# Substitutions at the interface of a minibinder with a uracil-DNA glycosylase-like protein

The surface covered by the binder consisted of a strand near the end of the target chain, a neighboring strand and the face of an adjacent helix. It offered backbone groups for hydrogen bonding beside a patch of mostly aliphatic side chains. The target was a uracil-DNA glycosylase-like domain-containing protein from Actinomycetes, possibly represented here by a single domain.

Target sequence: MDTALTECRACPRLVAWREQVAREKRAAFRDETYWGRPVTGFGPADAAMLLVGLAPAAHGGNRTGRMFTGDRSGDVLFASLYAIGAATQPTATRRDDGLRLLGTRVTAPVHCAPPDNKPTIDERDRCRHWLINELELLAPTVRSVLSLIHI

Starting minibinder, 93 residues: QSMTLESDDNSLHASMSDENGSFELSFRYDPDDGFPEAEVRNPDFFDPDSKLLFKLALAIFKGSFRSSGKDFDDEAVDSFFSDFKDEYRDFFQ

The two are predicted to dock like this:
């Protein structure tokens, strides 16, 4: 599932944007290689709690390749998860930084960074099947789904 | 049941609801001259997921407030979070 998702090109506007941002970059990250591809959910397959955002940020998850990782709101989120016992460390900087989530998984209905953090209704509908498949795999263990709005 | 956590620049609102009622928690601060404030509605709405939502919401607000760049009286801010945790300590057990 994750390999197929990271190769998805179903939304032309989002493909163009995520790849443009990955080429041009922000000055602070000019020397980095951006992920520039669809971003998978992050966390264990047997999570009891699922946090659902909206989409990867252009210089966050689109840069780092991990949901919520690499921006200020994500820094607060992962530090908060650590404080409540749902993460193994308070910091989140890159995919191989050692961070693991405990009993908790984070995901989004749109897996490509959208312009202005605002995917269209059609793009959300077209991407929805990835989230539905994820929910089906989590169904044996998930007890709570928490919607994150403007986080 | 329905669970949401919503943020804007100066506030955080968490809710959990079902057919029997709702638990609601709001944190906010005035960016110019205010200190953090909290409002809790239906604190006796007992659900294990309400405790988890409560804990996560408090942790997120504290982190966002501390990272706001505002220069508040540290002792007064620490007292707010301490008093809030003491008042609702059943959610922090």
């Amino acid at each position: 599932m994750d390999t197929a998702l990271t190769e998805c090109r179903a939304c032309p506007r989002l493909v163009a944007w995520r790849e443009q941002v990955a080429r041009e970059k922000r000055a602070a990250f000019r020397d980095e290689t951006y992920w520039g591809r669809p971003v998978t959910g992050f966390g264990p397959a047997d999570a009891a709690m699922l946090l659902v955002g909206l989409a990867p940020a252009a210089h966050g998850g689109n840069r780092t390749g991990r949901m919520f990782t690499g921006d200020r709101s994500g820094d607060v989120l992962f530090a908060s998860l650590y404080a409540i016992g749902a993460a193994t460390q308070p910091t989140a900087t890159r995919r191989d930084d050692g961070l693991r989530l405990l009993g908790t998984r984070v995901t989004a209905p749109v897996h490509c960074a959208p312009p202005d953090n605002k995917p269209t209704i059609d793009e959300r509908d077209r991407c929805r099947h990835w989230l539905i498949n994820e929910l089906e795999l989590l169904a044996p263990t998930v007890r709570s789904v928490l919607s994150l709005i403007h986080i | 049941q329905s669970m949401t956590l919503e943020s804007d620049d100066n506030s955080l609102h968490a809710s959990m609801s079902d057919e029997n009622g709702s638990f609601e928690l709001s944190f906010r601060y005035d960016p110019d001259d205010g200190f953090p404030e909290a409002e809790v509605r239906n604190p006796d709405f007992f659900d294990p997921d309400s405790k988890l939502l409560f804990k996560l919401a408090l942790a997120i607000f504290k982190g966002s407030f501390r990272s706001s760049g505002k220069d508040f009286d540290d002792e007064a801010v620490d007292s707010f979070f301490s008093d809030f945790k003491d008042e609702y300590r059943d959610f922090f057990q």

All structures and changes in binding were predicted by computation, and none was measured experimentally. Each variant was made from the template, meaning the best design up to that point. Residues belong to the binder unless identified as the target's.

## L53Y

Leu53, in the binder's first helix, lay against target Leu146. With tyrosine there, the variant ranked worse. Tyr53 still met the same leucine, and Ser67 gained a hydrogen bond to target Arg72, so the contacts did not explain the decline.

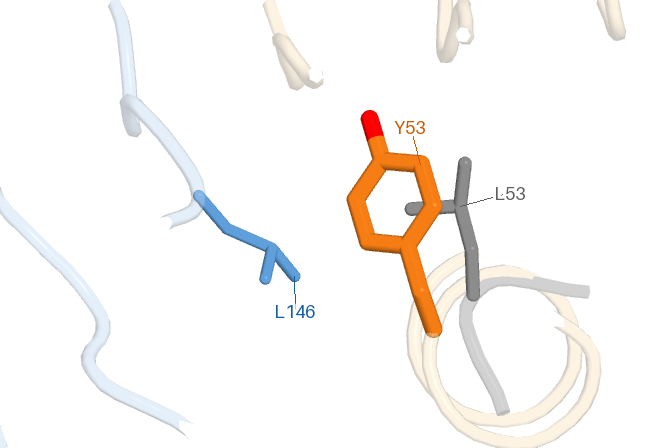
L53Y beside target Leu146, with the old side chain in gray, the new one in orange and the target in blue. Each close-up shows one of several predicted models, with close polar atoms joined by dashes; a bond that most other predictions lack is treated as absent in the text.

## K55I

Lys55, in the same helix, only grazed target Ile84. Isoleucine made a much poorer predicted binder, which could not be placed reliably on the target. So marginal a contact offered no clear reason for so large an effect.

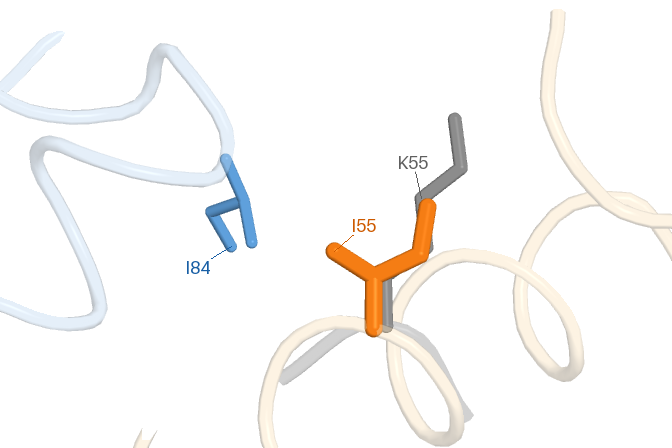
K55I beside target Ile84.

## S7Y

Ser7, in the first strand, formed a backbone hydrogen bond with target Ile149 and rested against target Ile151. Its replacement by tyrosine was computed to be unfavorable. Tyr7 kept that bond, added a backbone bond to target Ile151 and packed against target His150 instead. The longer strand pairing evidently did not ensure a gain.

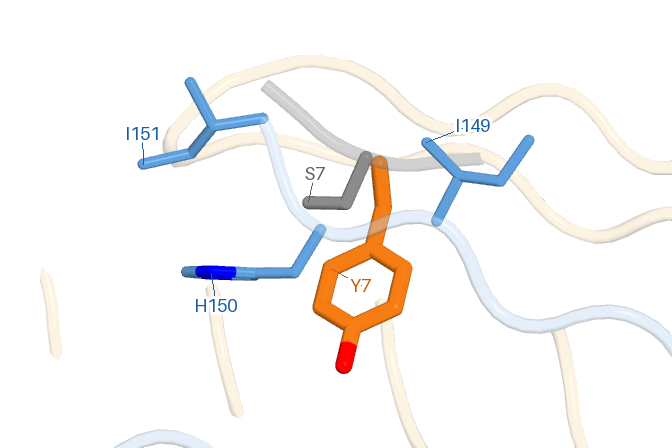
S7Y with target Ile149, His150 and Ile151.

## D49G, L56A and G63P

Along the helix, Asp49 hydrogen-bonded to target Ser144, Leu56 sat among target Leu51, Ser80 and Ile84, and Gly63 brushed target Val76. The modelled interface deteriorated sharply when all three were replaced, leaving no dependable binding geometry. Lost nonpolar bulk or disruption of the helix by glycine and proline could have been responsible.

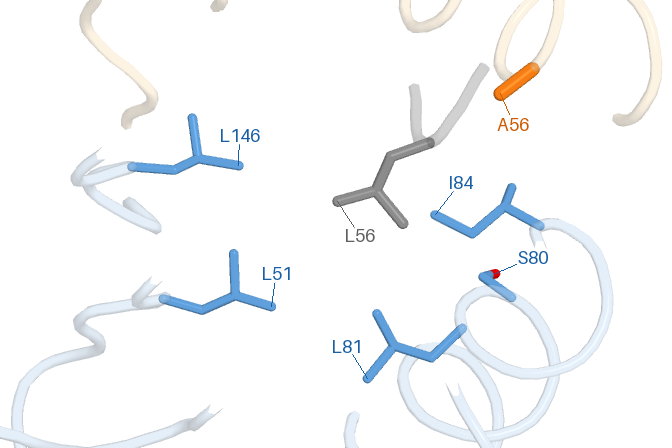
L56A, overlaid on the template's pose, with target Leu51, Ser80, Leu81, Ile84 and Leu146.

## M3W

Met3 touched target Ser144 and Leu146 while pairing with the backbone of target Ser147. The tryptophan variant was a poorer predicted binder. Trp3 and Gln1 both gained backbone bonds to target Val145, but the packing against target Ser144 disappeared. A rigid indole may have fitted this site less well than flexible methionine.

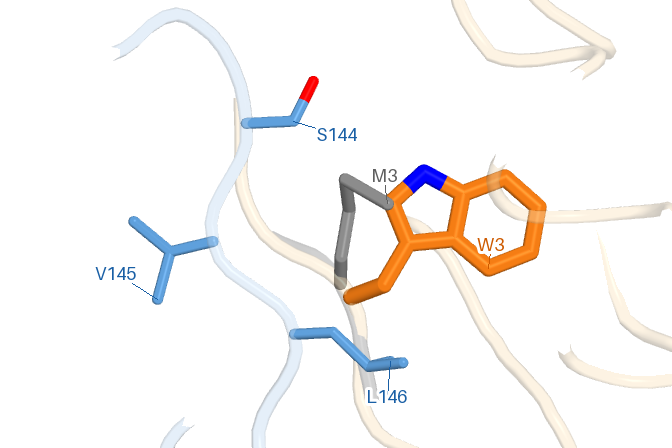
M3W with target Ser144, Val145 and Leu146.

## D49Y, L56W and A59L

These substitutions replaced Asp49, bonded to target Ser144; Leu56, lodged against target Leu51, Ser80 and Ile84; and Ala59, which touched target Ser80 and bonded to it through the backbone. The variant ranked far worse, and its position on the target was uncertain. Three larger side chains may have crowded the helix away, although their effects were not separated.

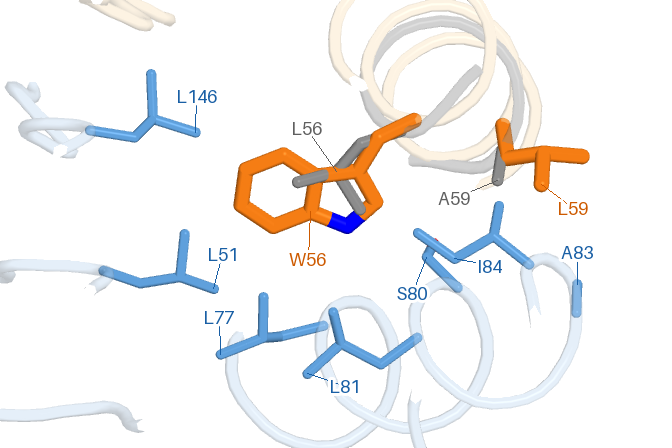
L56W and A59L among target residues including Leu51, Ser80, Ala83 and Ile84.

## L56N

Here Leu56 alone was changed, placing asparagine at the contact with target Leu51, Ser80 and Ile84. The substitution was computed to be strongly unfavorable, and no reliable complex emerged. Asparagine is close to leucine in size, but its amide probably found too few polar partners in this largely hydrophobic site.

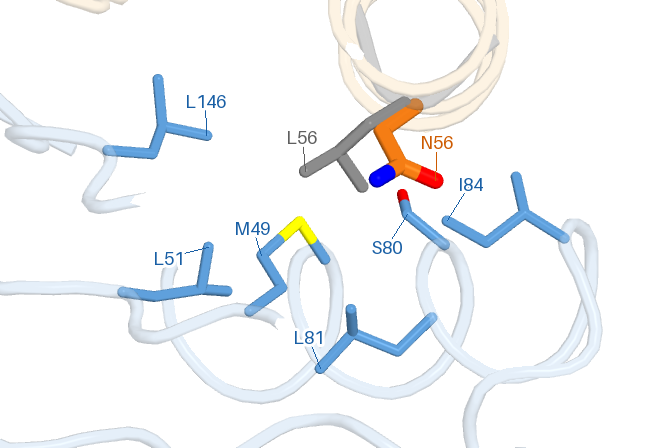
L56N, overlaid on the template's pose, with target residues including Leu51, Ser80 and Ile84.

## L12M, L56A and I60V

Leu12, in the second strand, made slight contact with target Ile151. Leu56 adjoined target Leu51, Ser80 and Ile84, and the Ile60 backbone bonded to target Ser80. The combined substitutions gave a much poorer predicted binder with no trustworthy placement. Shortening two helix side chains plausibly left the interface underfilled, though no single change could be blamed.

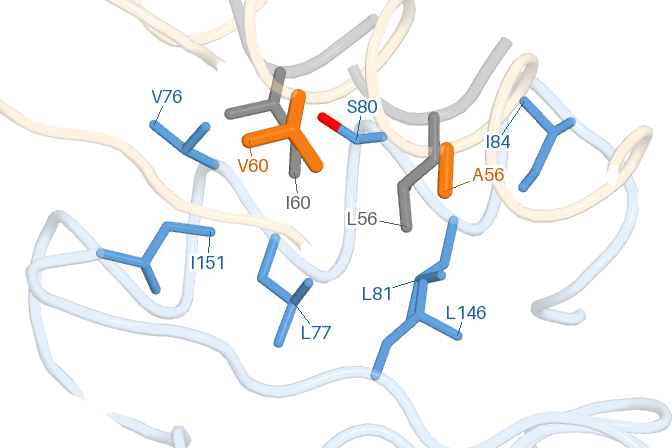
L56A and I60V with target residues including Leu77, Ser80, Ile84 and Ile151.

## S64G

Ser64 lay at the limit of contact with target Val76. With glycine, the modelled interface deteriorated. The faint contact persisted, so the cause may have been glycine's weaker tendency to form a helix.

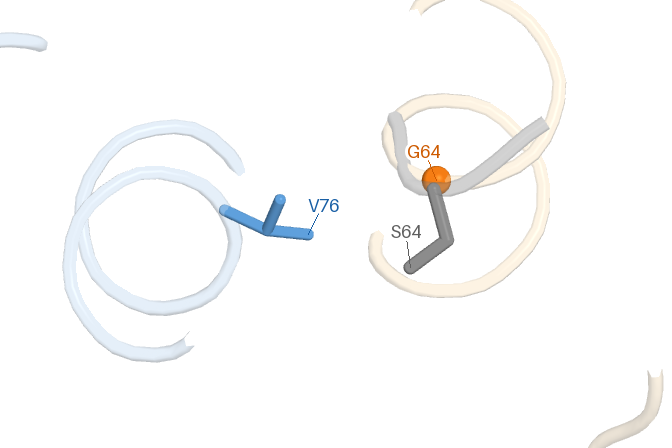
S64G near target Val76.

## L56M

Methionine replaced the leucine that packed against target Leu51, Ser80 and Ile84. This variant ranked far worse. Met56 touched target Leu81 and Ile84 but no longer target Leu51 or Ser80. Hydrophobicity alone therefore seemed insufficient, and the site apparently favored the branched shape of leucine.

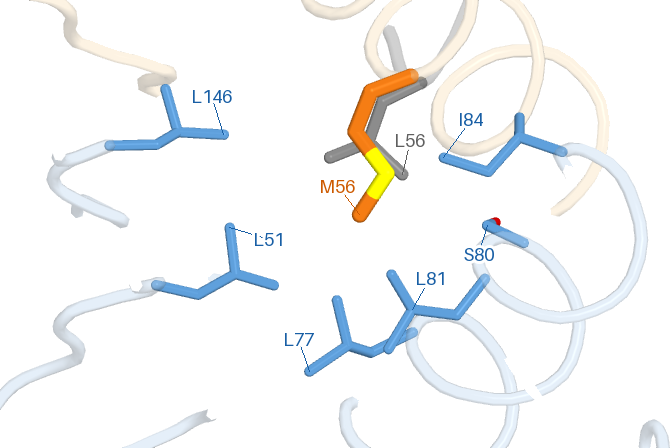
L56M with target residues including Leu51, Ser80, Leu81 and Ile84.

## L5I, K55L and L56V

Leu5 lay on target Leu146 and Leu148 and paired with the backbone of target Ser147 and Ile149. Lys55 skimmed target Ile84, which Leu56 contacted along with target Leu51 and Ser80. Changing all three was computed to be highly unfavorable, and the binding geometry was unresolved. Earlier single substitutions suggested that losing either Lys55 or Leu56 could have sufficed, leaving the effect of L5I unknown.

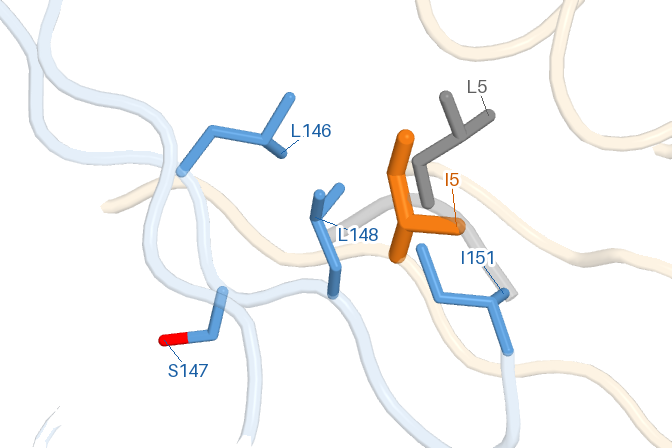
L5I with target Leu146, Ser147, Leu148 and Ile151.

## I60M

Ile60 engaged the target through a backbone hydrogen bond to target Ser80. Methionine at this position gave a better predicted binder. Met60 preserved the bond and packed against target Val76, Leu77, Ser80 and Ile151. Its longer, unbranched side chain probably reached nonpolar surface that isoleucine could not, bridging the target's helix and chain end. This variant became the template.

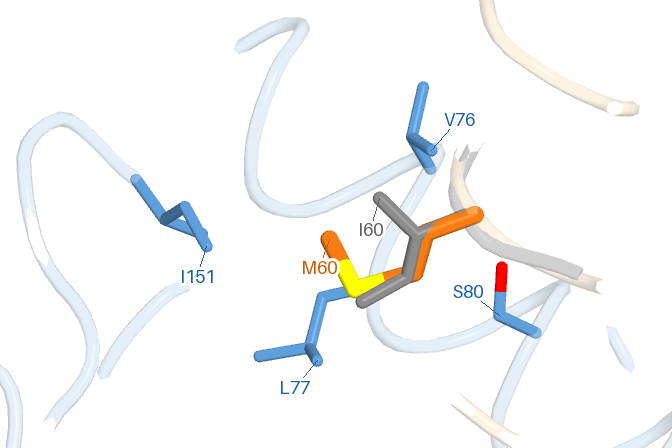
I60M with target Val76, Leu77, Ser80 and Ile151.

## S7N, L53I and A59I

In the new template, Ser7 contacted target Ile149 and Ile151, Leu53 met target Leu146, and Ala59 sat against target Ser80. The modelled interface deteriorated markedly on their replacement. Asn7 and Ile53 kept the same partners, while Ile59 reached target Ala83. However, residues 59 and 60 lost their backbone bonds to target Ser80, Leu56 left target Leu51, and a salt bridge present in the template between Asp49 and target Arg143 broke. Bulk at position 59 may have displaced the helix, but that substitution was not tested alone.

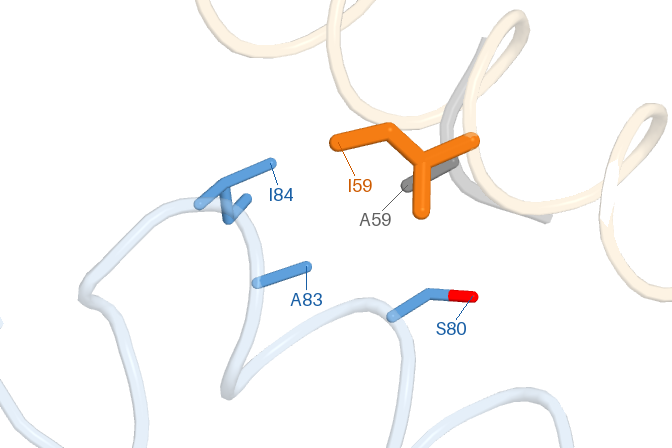
A59I with target Ser80, Ala83 and Ile84.

## L5I, E37S and G63N

Leu5 now packed against target Leu146, Leu148 and Ile151, whereas Gly63 and the fourth-strand residue Glu37 had no persistent target partner. The variant ranked better, and all three substitutions joined Met60 in the template.

Ile5 retained the backbone pairing and packed against target Leu148 and Ile151, Ser37 remained without a steady contact, and Asn63 hydrogen-bonded to target Ser80. Asp49 lost its salt bridge to target Arg143, and Lys55 its packing against target Ile84. The new bond between amide and serine was a plausible source of the gain, although the individual contributions were unresolved.

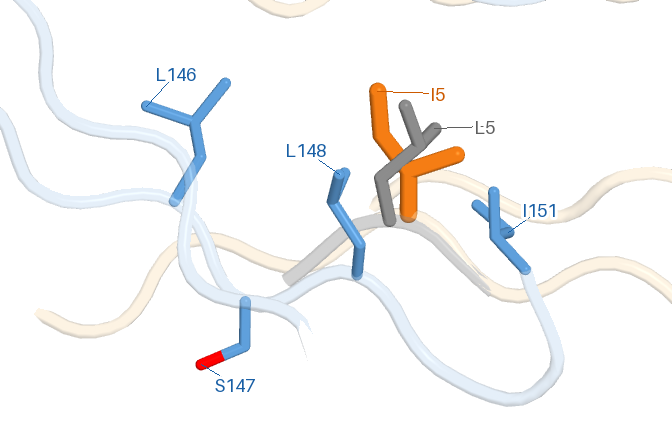
L5I beside target Leu146, Ser147, Leu148 and Ile151.

## Q1N

Gln1, at the binder's amino terminus, had no lasting contact with the target. Shortening it to asparagine left the ranking essentially unchanged, and the template was kept. Asn1 was similarly unengaged, while a backbone bond to target Arg72 passed from Ser67 to Ser64, perhaps an even exchange.

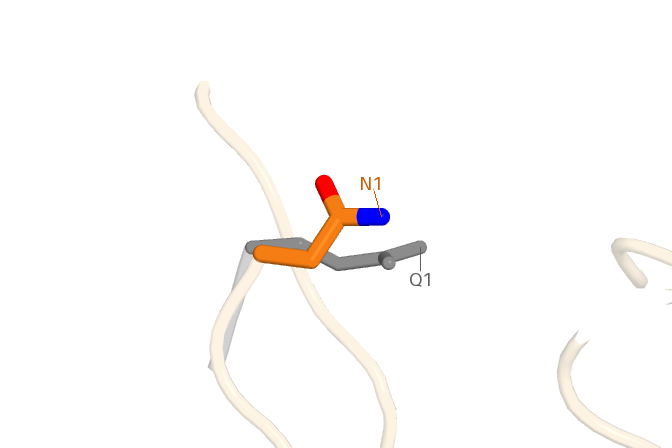
Q1N, with no target residue near enough to be drawn.

## E6V, S7F and S67E

Glu6 touched target Ile149 and hydrogen-bonded to target His150, Ser7 contacted target Ile149 and Ile151, and Ser67 bonded to target Arg72. The variant was a comparable predicted binder and was not carried forward.

Val6 packed against target Ile149 and Ile151, and Phe7 against target Ser73, Ile149 and His150. Glu67 disengaged, while Asp9 formed a salt bridge with target Arg72. Such gains may have been offset by losses, including the contacts of Ile5 and Met60 with target Ile151.

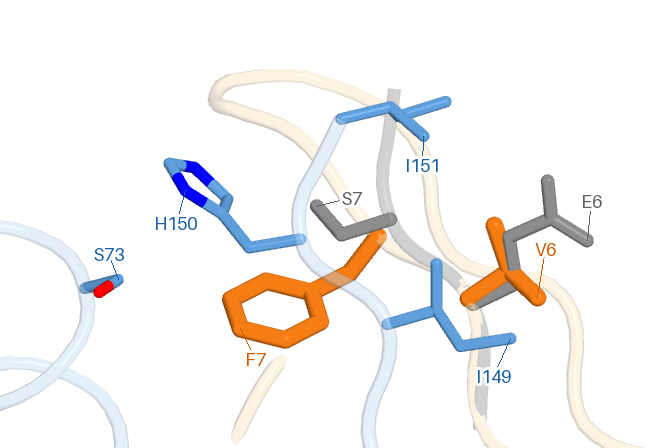
S7F and E6V with target Ser73, Ile149, His150 and Ile151.

## S7N, L56V and M60L

Ser7 and Met60 both touched target Ile151, with Met60 also meeting target Leu77 and Ser80. Leu56 nestled among target Leu51, Ser80, Leu81 and Ile84. Together, the substitutions were computed to be very unfavorable. Val56 contacted target Met49 and Leu146 instead, Asn7 and Leu60 both missed target Ile151, and residue 60 lost its backbone bond to target Ser80. The shorter helix side chains probably seated the binder differently, though the effects could not be apportioned.

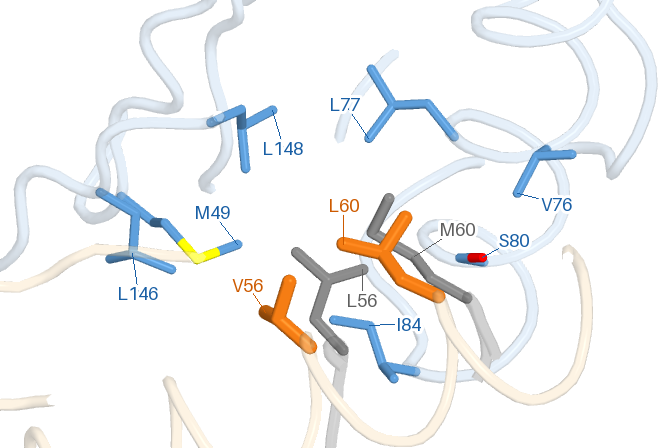
M60L and L56V with target residues including Met49, Leu77, Ser80 and Leu146.

## S68Q

Ser68 made only glancing contact with target Arg72. Glutamine produced a poorer predicted binder. Gln68 remained peripheral, but Ser67 lost its backbone bond to that arginine, and Ile5 and Ser7 parted from target Ile151, with Ile5 gaining target Leu146. A small shift across the interface may have been responsible.

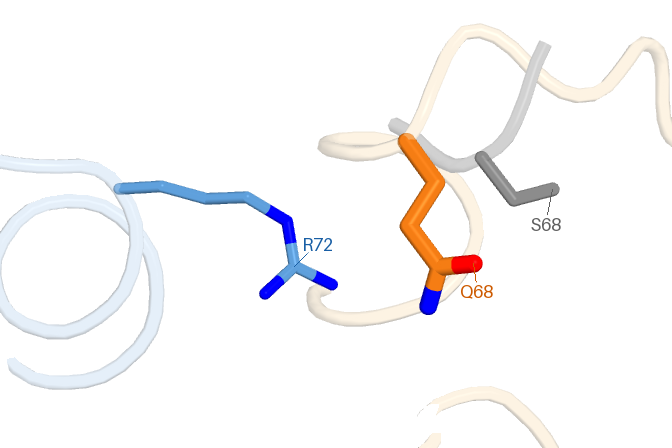
S68Q near target Arg72.

## The final design and the target's preferences

The best design carried L5I, E37S, I60M and G63N. It ranked better than the starting minibinder, and its interface was predicted with confidence.

Final sequence: QSMTIESDDNSLHASMSDENGSFELSFRYDPDDGFPSAEVRNPDFFDPDSKLLFKLALAMFKNSFRSSGKDFDDEAVDSFFSDFKDEYRDFFQ

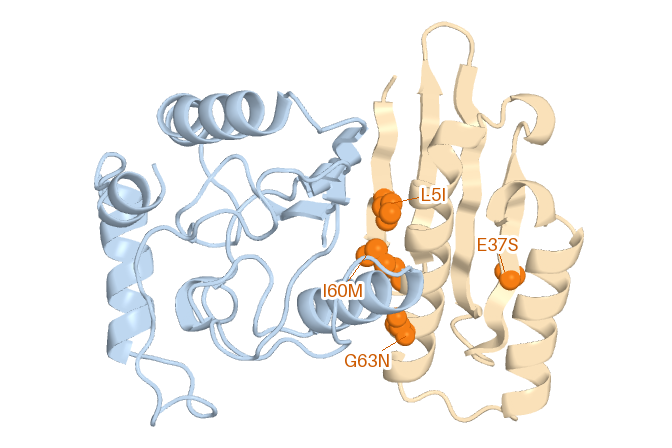
The final complex, with the target in pale blue, the binder in pale orange and side chains that differ from the start as orange spheres.

The predictions favored a binder that paired a strand with the target and laid a closely fitting helix beside it. In the strand, Met3, Ile5 and Ser7 bonded to the backbone of target Ser147 and Ile149, while nonpolar side chains at positions 3 and 5 covered target Leu146, Leu148 and Ile151. In the helix, the favored arrangement had leucine at 56 and a long, flexible methionine at 60. A small residue at 59 and a hydrogen-bonding one at 63 also appeared to suit target Ser80, on the weaker evidence of combined substitutions.

The predictions argued most strongly against replacing Leu56, since every variant lacking it ranked far worse. They also disfavored isoleucine in place of Lys55, glycine at 64, glutamine at 68, and the aromatic residues tried singly at 3, 7 and 53. Added contacts alone were a poor guide to predicted binding, and the variants that ranked better preserved both the strand pairing and the seating of Leu56.